Interviewer: A small, partly helical target offers little area to grip, and any polar group that a binder buries there needs a new partner in place of water. Here the target is the carrier domain of nonribosomal peptide synthase roqA from Penicillium rubens.

Its sequence is: KPTTEQERFVRASFATALSLNEEAIGMDDSFFALGGDSITAMRVLTLCRRRNMAISMQEFLSKNTVTLFCKHVILIQ

The starting design, an 88-residue minibinder, is: SNLTPEEKNEIIEFAQETTREELKEVKKPMQGLRKDYQILKEAIKNTSSGTTRAILQAAFDKVNKLLEFYFVKDLKLVIRLIYLRALQ

What evidence do we have?

Designer: All structures and binding changes here come from computation, with no laboratory measurement. The starting design has no reliably predicted position on the target.

Interviewer: What about changing the binder's R to L at position 34, in helix 1, and F to L at 71, in helix 2?

Designer: Neither old residue has contacts we can trust. The variant ranks worse and also lacks a dependable pose, so contacts cannot explain the difference.

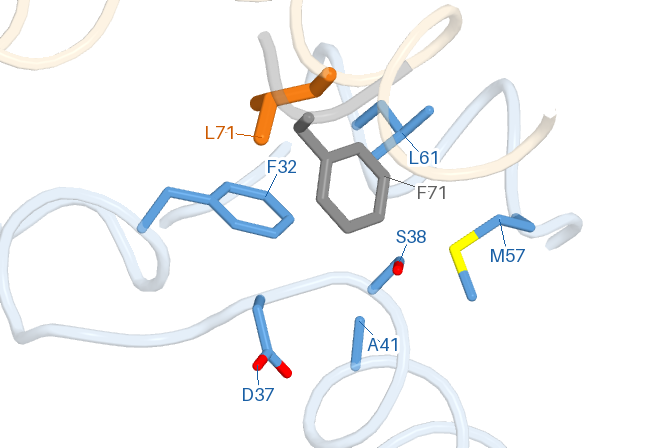
F to L at binder position 71 near target F32, M57 and L61, with old side chains gray, new ones orange and target residues blue. These views use one predicted model apiece and draw its polar contacts as dashes; the description keeps to bonds found in a majority of the models.

Interviewer: And F to A at 71, alone?

Designer: From the same uncertain start, predicted affinity increases greatly, making this the best design so far. A71 packs against target F32. Its small methyl group probably lets the helix approach where a phenyl ring gets in the way.

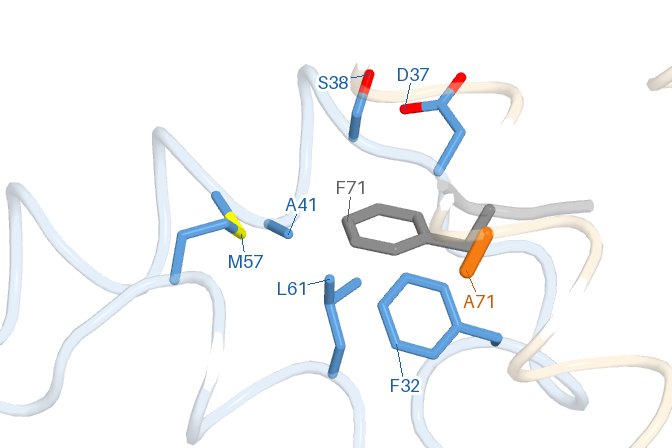
F to A at binder position 71 near target F32, M57 and L61.

Interviewer: On that design, what about K to A at 27, V to W at 72 and L to W at 75?

Designer: K27, in helix 1, forms a salt bridge with target D37. In helix 2, V72 grazes target L61, and L75 rests on target S38 and M57. The modelled interaction gets stronger, and all three changes carry forward. A27 has no steady contact, but W72 covers target Q58 and L61, and W75 adds target L61. A like-charge approach between binder D74 and target D37 also disappears. Broader nonpolar packing may outweigh the lost bridge, though the contributions cannot be separated.

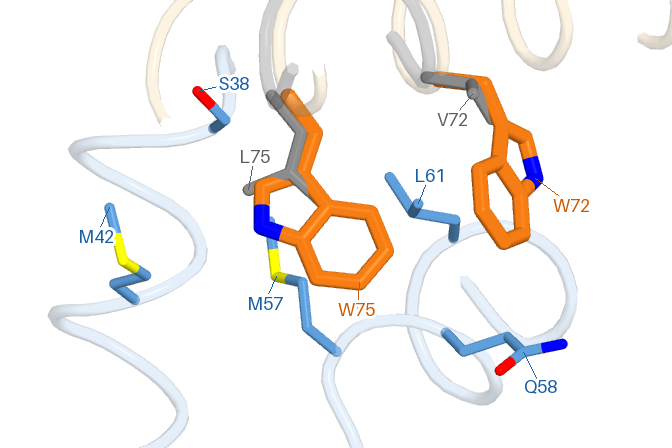
V to W at binder position 72 and L to W at 75, by target S38, M57, Q58 and L61.

Interviewer: What does Y to W at 37 do?

Designer: Y37, in helix 1, packs on target S30 and A33 and hydrogen-bonds to the S30 backbone. The change is predicted to be beneficial and joins the best design so far. W37 lies against target D29 and A33 without that bond, suggesting that a broad ring matters more here.

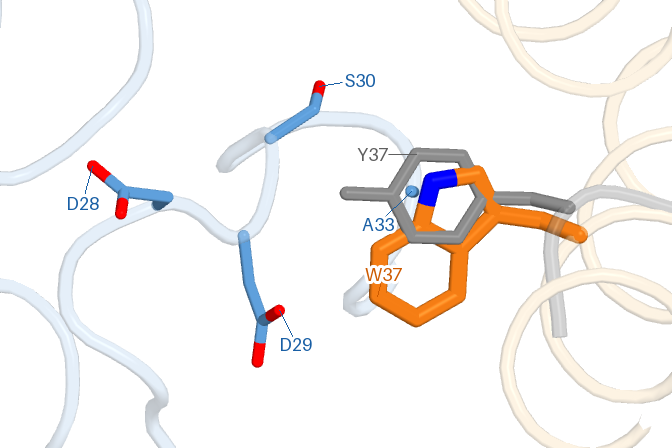
Y to W at binder position 37 beside target D29, S30 and A33.

Interviewer: Take R to Y at 34, K to R at 41 and D to S at 74.

Designer: R34 hydrogen-bonds to the backbone of target F32 and G36 and packs on target A33 and G35. K41, in helix 1, forms a salt bridge with target D29. D74 hydrogen-bonds to the side chain and backbone of target S38. The variant ranks far worse, with no trustworthy pose. Disturbing three polar anchors at once may be responsible.

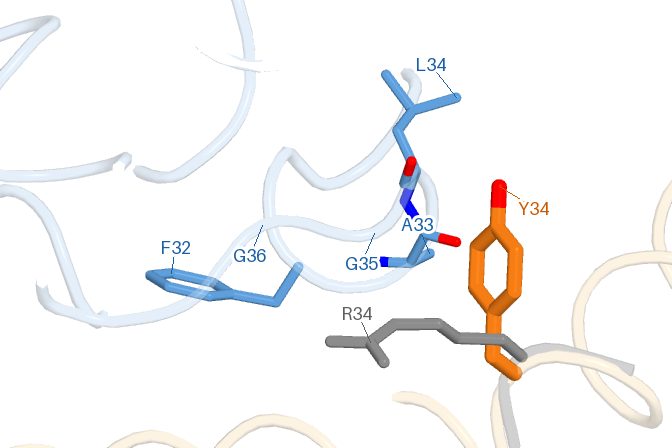
R to Y at binder position 34, overlaid on the earlier pose near target F32, A33 and G36.

Interviewer: How about W to M at 75?

Designer: W75 now spans target S38, M42, M57 and L61, with a backbone hydrogen bond to S38. Predicted affinity decreases. M75 loses that bond and target M42, while binder V78 comes away from target S38. A flexible chain seems to fill this patch less well than an indole.

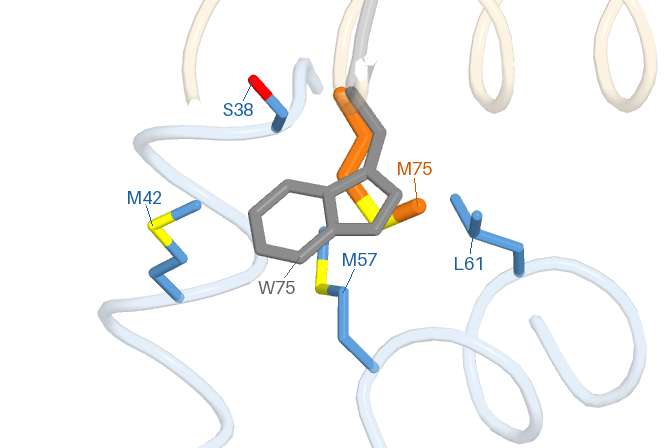
W to M at binder position 75 among target S38, M42, M57 and L61.

Interviewer: Suppose we change N to P at 64, E to K at 68 and W to F at 75.

Designer: All are in helix 2. N64 brushes target S30, E68 packs on target L61 and S62, and W75 covers its patch. The predicted effect is strongly negative. P64 packs on target S30, K68 only skims its neighbours, and F75 keeps just target S38 and M57. Binder W37 gains target L34, and binder L67 gains target F32. Proline may strain the helix, and the thinner packing could also contribute.

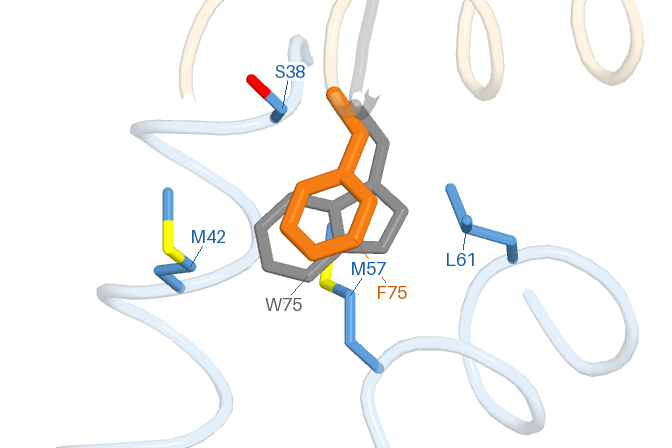
W to F at binder position 75 near target S38, M42, M57 and L61.

Interviewer: What happens with R to I at 34, L to V at 67 and D to L at 74?

Designer: R34 and D74 supply their hydrogen bonds, and L67, in helix 2, rests on target A33. The modelled interaction gets much weaker and the placement becomes uncertain. Hydrocarbon side chains cannot replace those bonds, which is a plausible cause.

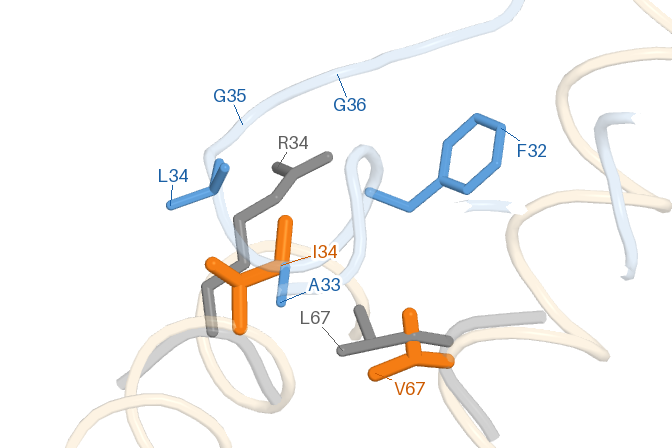
R to I at binder position 34 and L to V at 67, overlaid on the earlier pose near target F32, A33 and G35.

Interviewer: And R to F at 34 by itself?

Designer: R34 holds the target backbone at F32 and G36. This single change is predicted to be highly deleterious, leaving no reliable pose. Arginine's long, positively charged hydrogen-bond donor probably suits exposed backbone carbonyls in a way that a phenyl ring cannot.

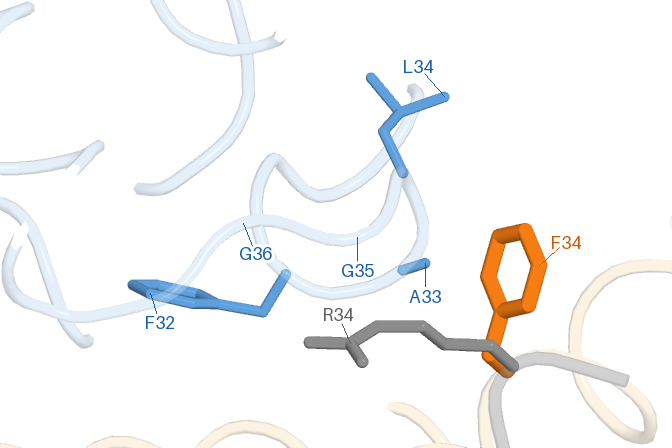
R to F at binder position 34 near target F32, A33, G35 and G36.

Interviewer: Consider W to Y at 37, E to Y at 68 and W to F at 75.

Designer: W37 touches target D29 and A33, E68 target L61 and S62, and W75 the patch around target M57. Predicted affinity decreases sharply. Y37 returns to target S30, Y68 keeps the same partners, and F75 loses target M42 and the hydrogen bond. Shrinking both tryptophans may cost too much packing, though Y68 could share the blame.

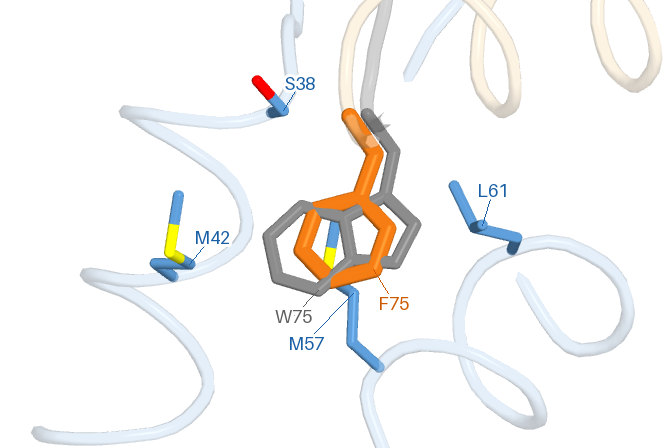
W to F at binder position 75 facing target S38, M42, M57 and L61.

Interviewer: What about R to D at 34 with W to F at 37?

Designer: Both old residues lean on target A33, with R34 also bonding to nearby backbone. The pair ranks far worse, and no pose is dependable. Aspartate would presumably repel the carbonyl oxygens that arginine engages, while the smaller ring may add to the loss.

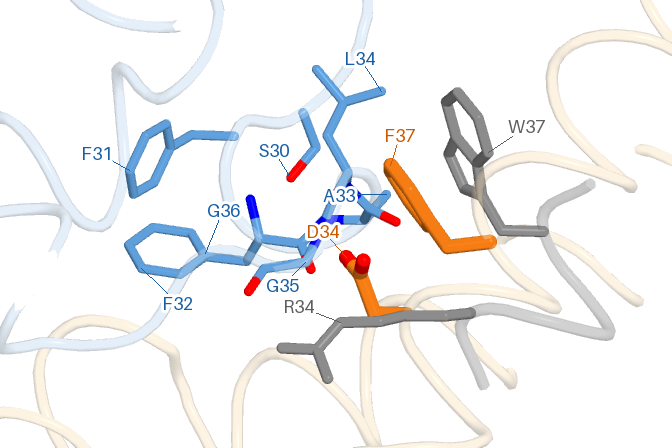
R to D at binder position 34 and W to F at 37, overlaid on the earlier pose near target S30, F32 and A33.

Interviewer: Then R to M at 34, E to D at 68 and V to A at 78?

Designer: R34 has its backbone bonds, E68 lies on target L61 and S62, and V78, in helix 2, on target S38 and I39. The predicted effect is very negative, again without a credible placement. Methionine is long but cannot donate those bonds, and the two shortened side chains may lose packing.

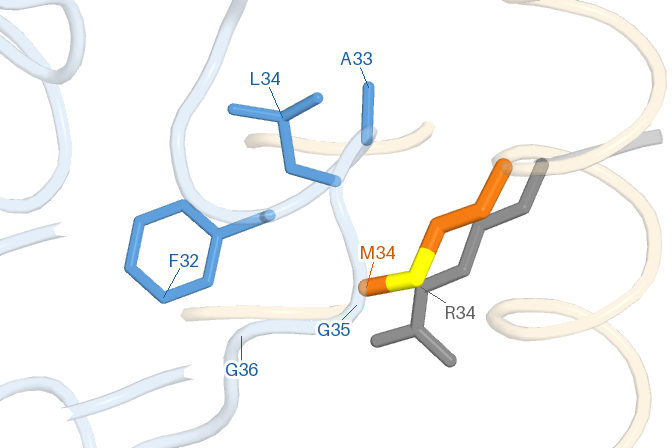
R to M at binder position 34, overlaid on the earlier pose near target F32, A33 and G36.

Interviewer: How do R to Q at 34 and W to N at 75 fare?

Designer: R34 bonds to target F32 and G36, while W75 reaches from target S38 to L61. Predicted affinity decreases. Q34 keeps the F32 bond and packs on target A33. N75 keeps the backbone bond to target S38 but packs only on L61. Binder E68 loses target L61, and binder W37 gains target L34. Glutamine's amide may partly stand in for arginine, which could explain why a pose survives.

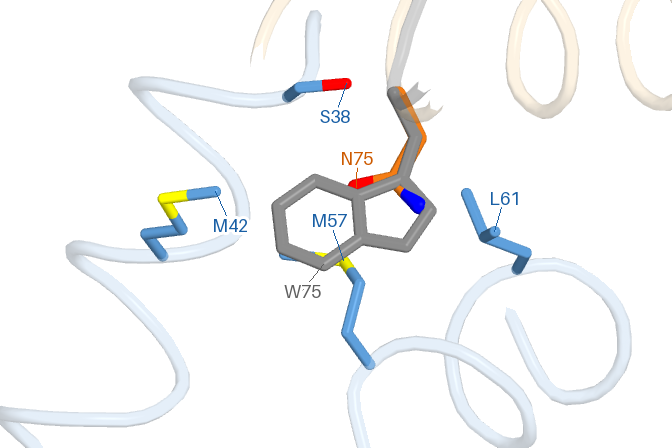
W to N at binder position 75 near target S38, M42, M57 and L61.

Interviewer: And W to M at 37?

Designer: W37 covers target D29 and A33. With methionine, the modelled interaction gets far weaker. M37 retains only target A33. Binder E68 leaves target L61 and S62 to hydrogen-bond with target N64, and binder L67 gains target F32. The large ring may therefore help set how both helices sit.

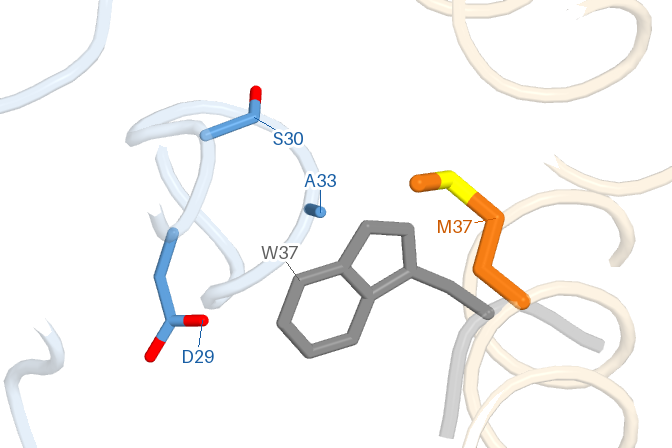
W to M at binder position 37 beside target D29, S30 and A33.

Interviewer: What about I to V at 11 and T to S at 47?

Designer: Neither I11, in helix 1, nor T47, in a loop, steadily touches the target. The variant ranks better and becomes the best design so far. The new residues make no steady contact either, so the interface does not explain the gain.

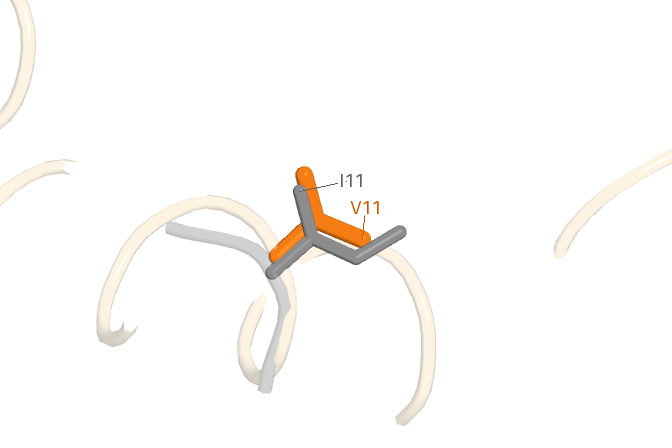
I to V at binder position 11, with no target residue close enough to draw.

Interviewer: And A to K at 59?

Designer: A59, in helix 2, has no lasting target contact. The change is predicted to be neutral and is not kept. K59 has none either, which probably explains the tolerance.

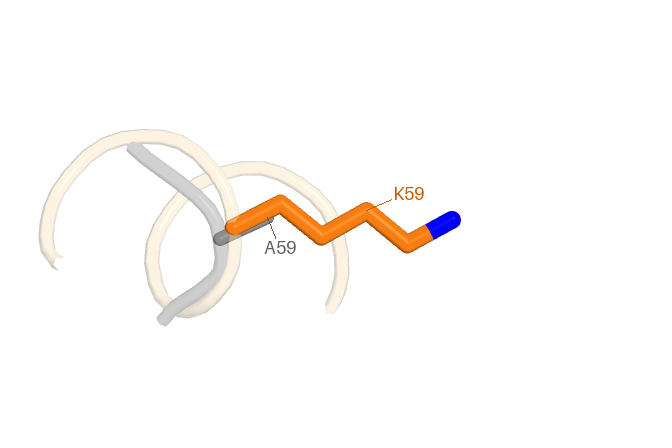
A to K at binder position 59, with no target residue close enough to draw.

Interviewer: What does D to K at 74 do alone?

Designer: D74 accepts hydrogen bonds from target S38. Predicted affinity decreases steeply, and the pose becomes unreliable. Lysine might look attractive near target D37, but it cannot accept those bonds, which appear to matter more.

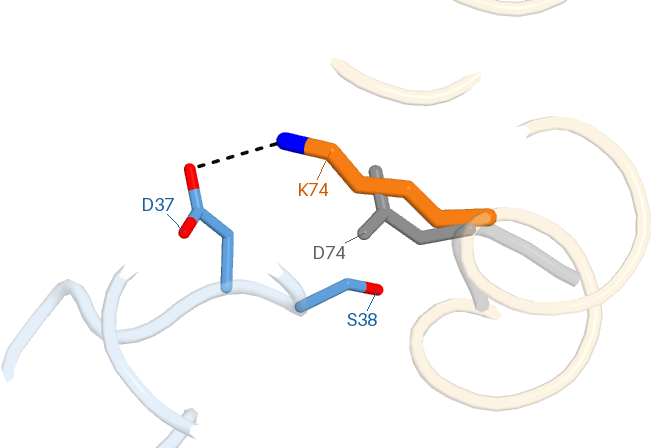
D to K at binder position 74 beside target D37 and S38.

Interviewer: And W to Y at 37 alone?

Designer: W37 sits against target D29 and A33. The predicted effect is negative. Y37 regains its packing and backbone bond at target S30 but loses target D29, again suggesting that the indole's coverage is worth more.

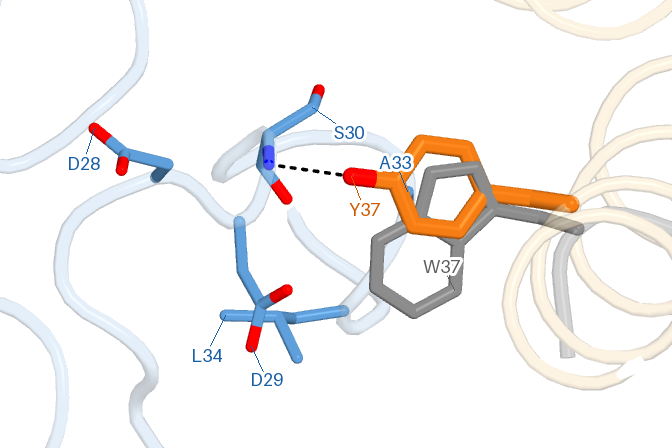
W to Y at binder position 37 near target D29, S30 and A33.

Interviewer: Which design comes out on top?

Designer: The one with V11, A27, W37, S47, A71, W72 and W75 ranks far better than the start and has a confidently predicted interface.

Its sequence is: SNLTPEEKNEVIEFAQETTREELKEVAKPMQGLRKDWQILKEAIKNSSSGTTRAILQAAFDKVNKLLEFYAWKDWKLVIRLIYLRALQ

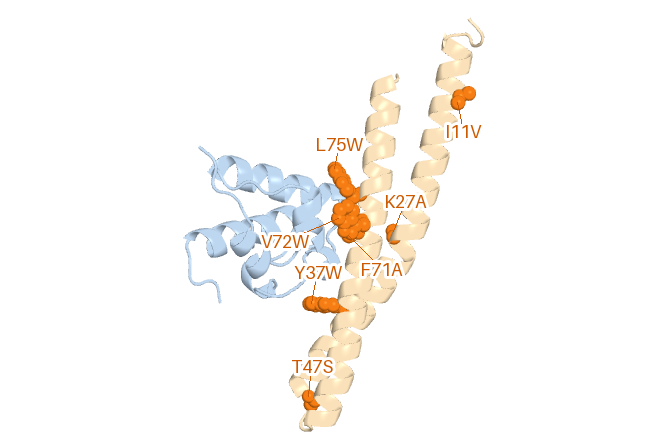
The final complex, with the target pale blue, the binder pale orange and side chains that differ from the start as orange spheres.

Interviewer: So what does this target want from a binder?

Designer: The predictions favor a small side chain at binder position 71 against target F32, with tryptophan at 37 over target D29 and A33, and at 75 across target S38, M42, M57 and L61. They also favor two polar anchors: R34 donating hydrogen bonds to the target backbone at F32 and G36, and D74 accepting them from target S38.

Binder K41 adds a salt bridge to target D29, while binder L67, E68, W72 and V78 complete the packing, though none of these is changed alone. The predictions argue against a bulky ring at 71, smaller side chains at 37 or 75, and replacements at 34 or 74 that give up those hydrogen bonds.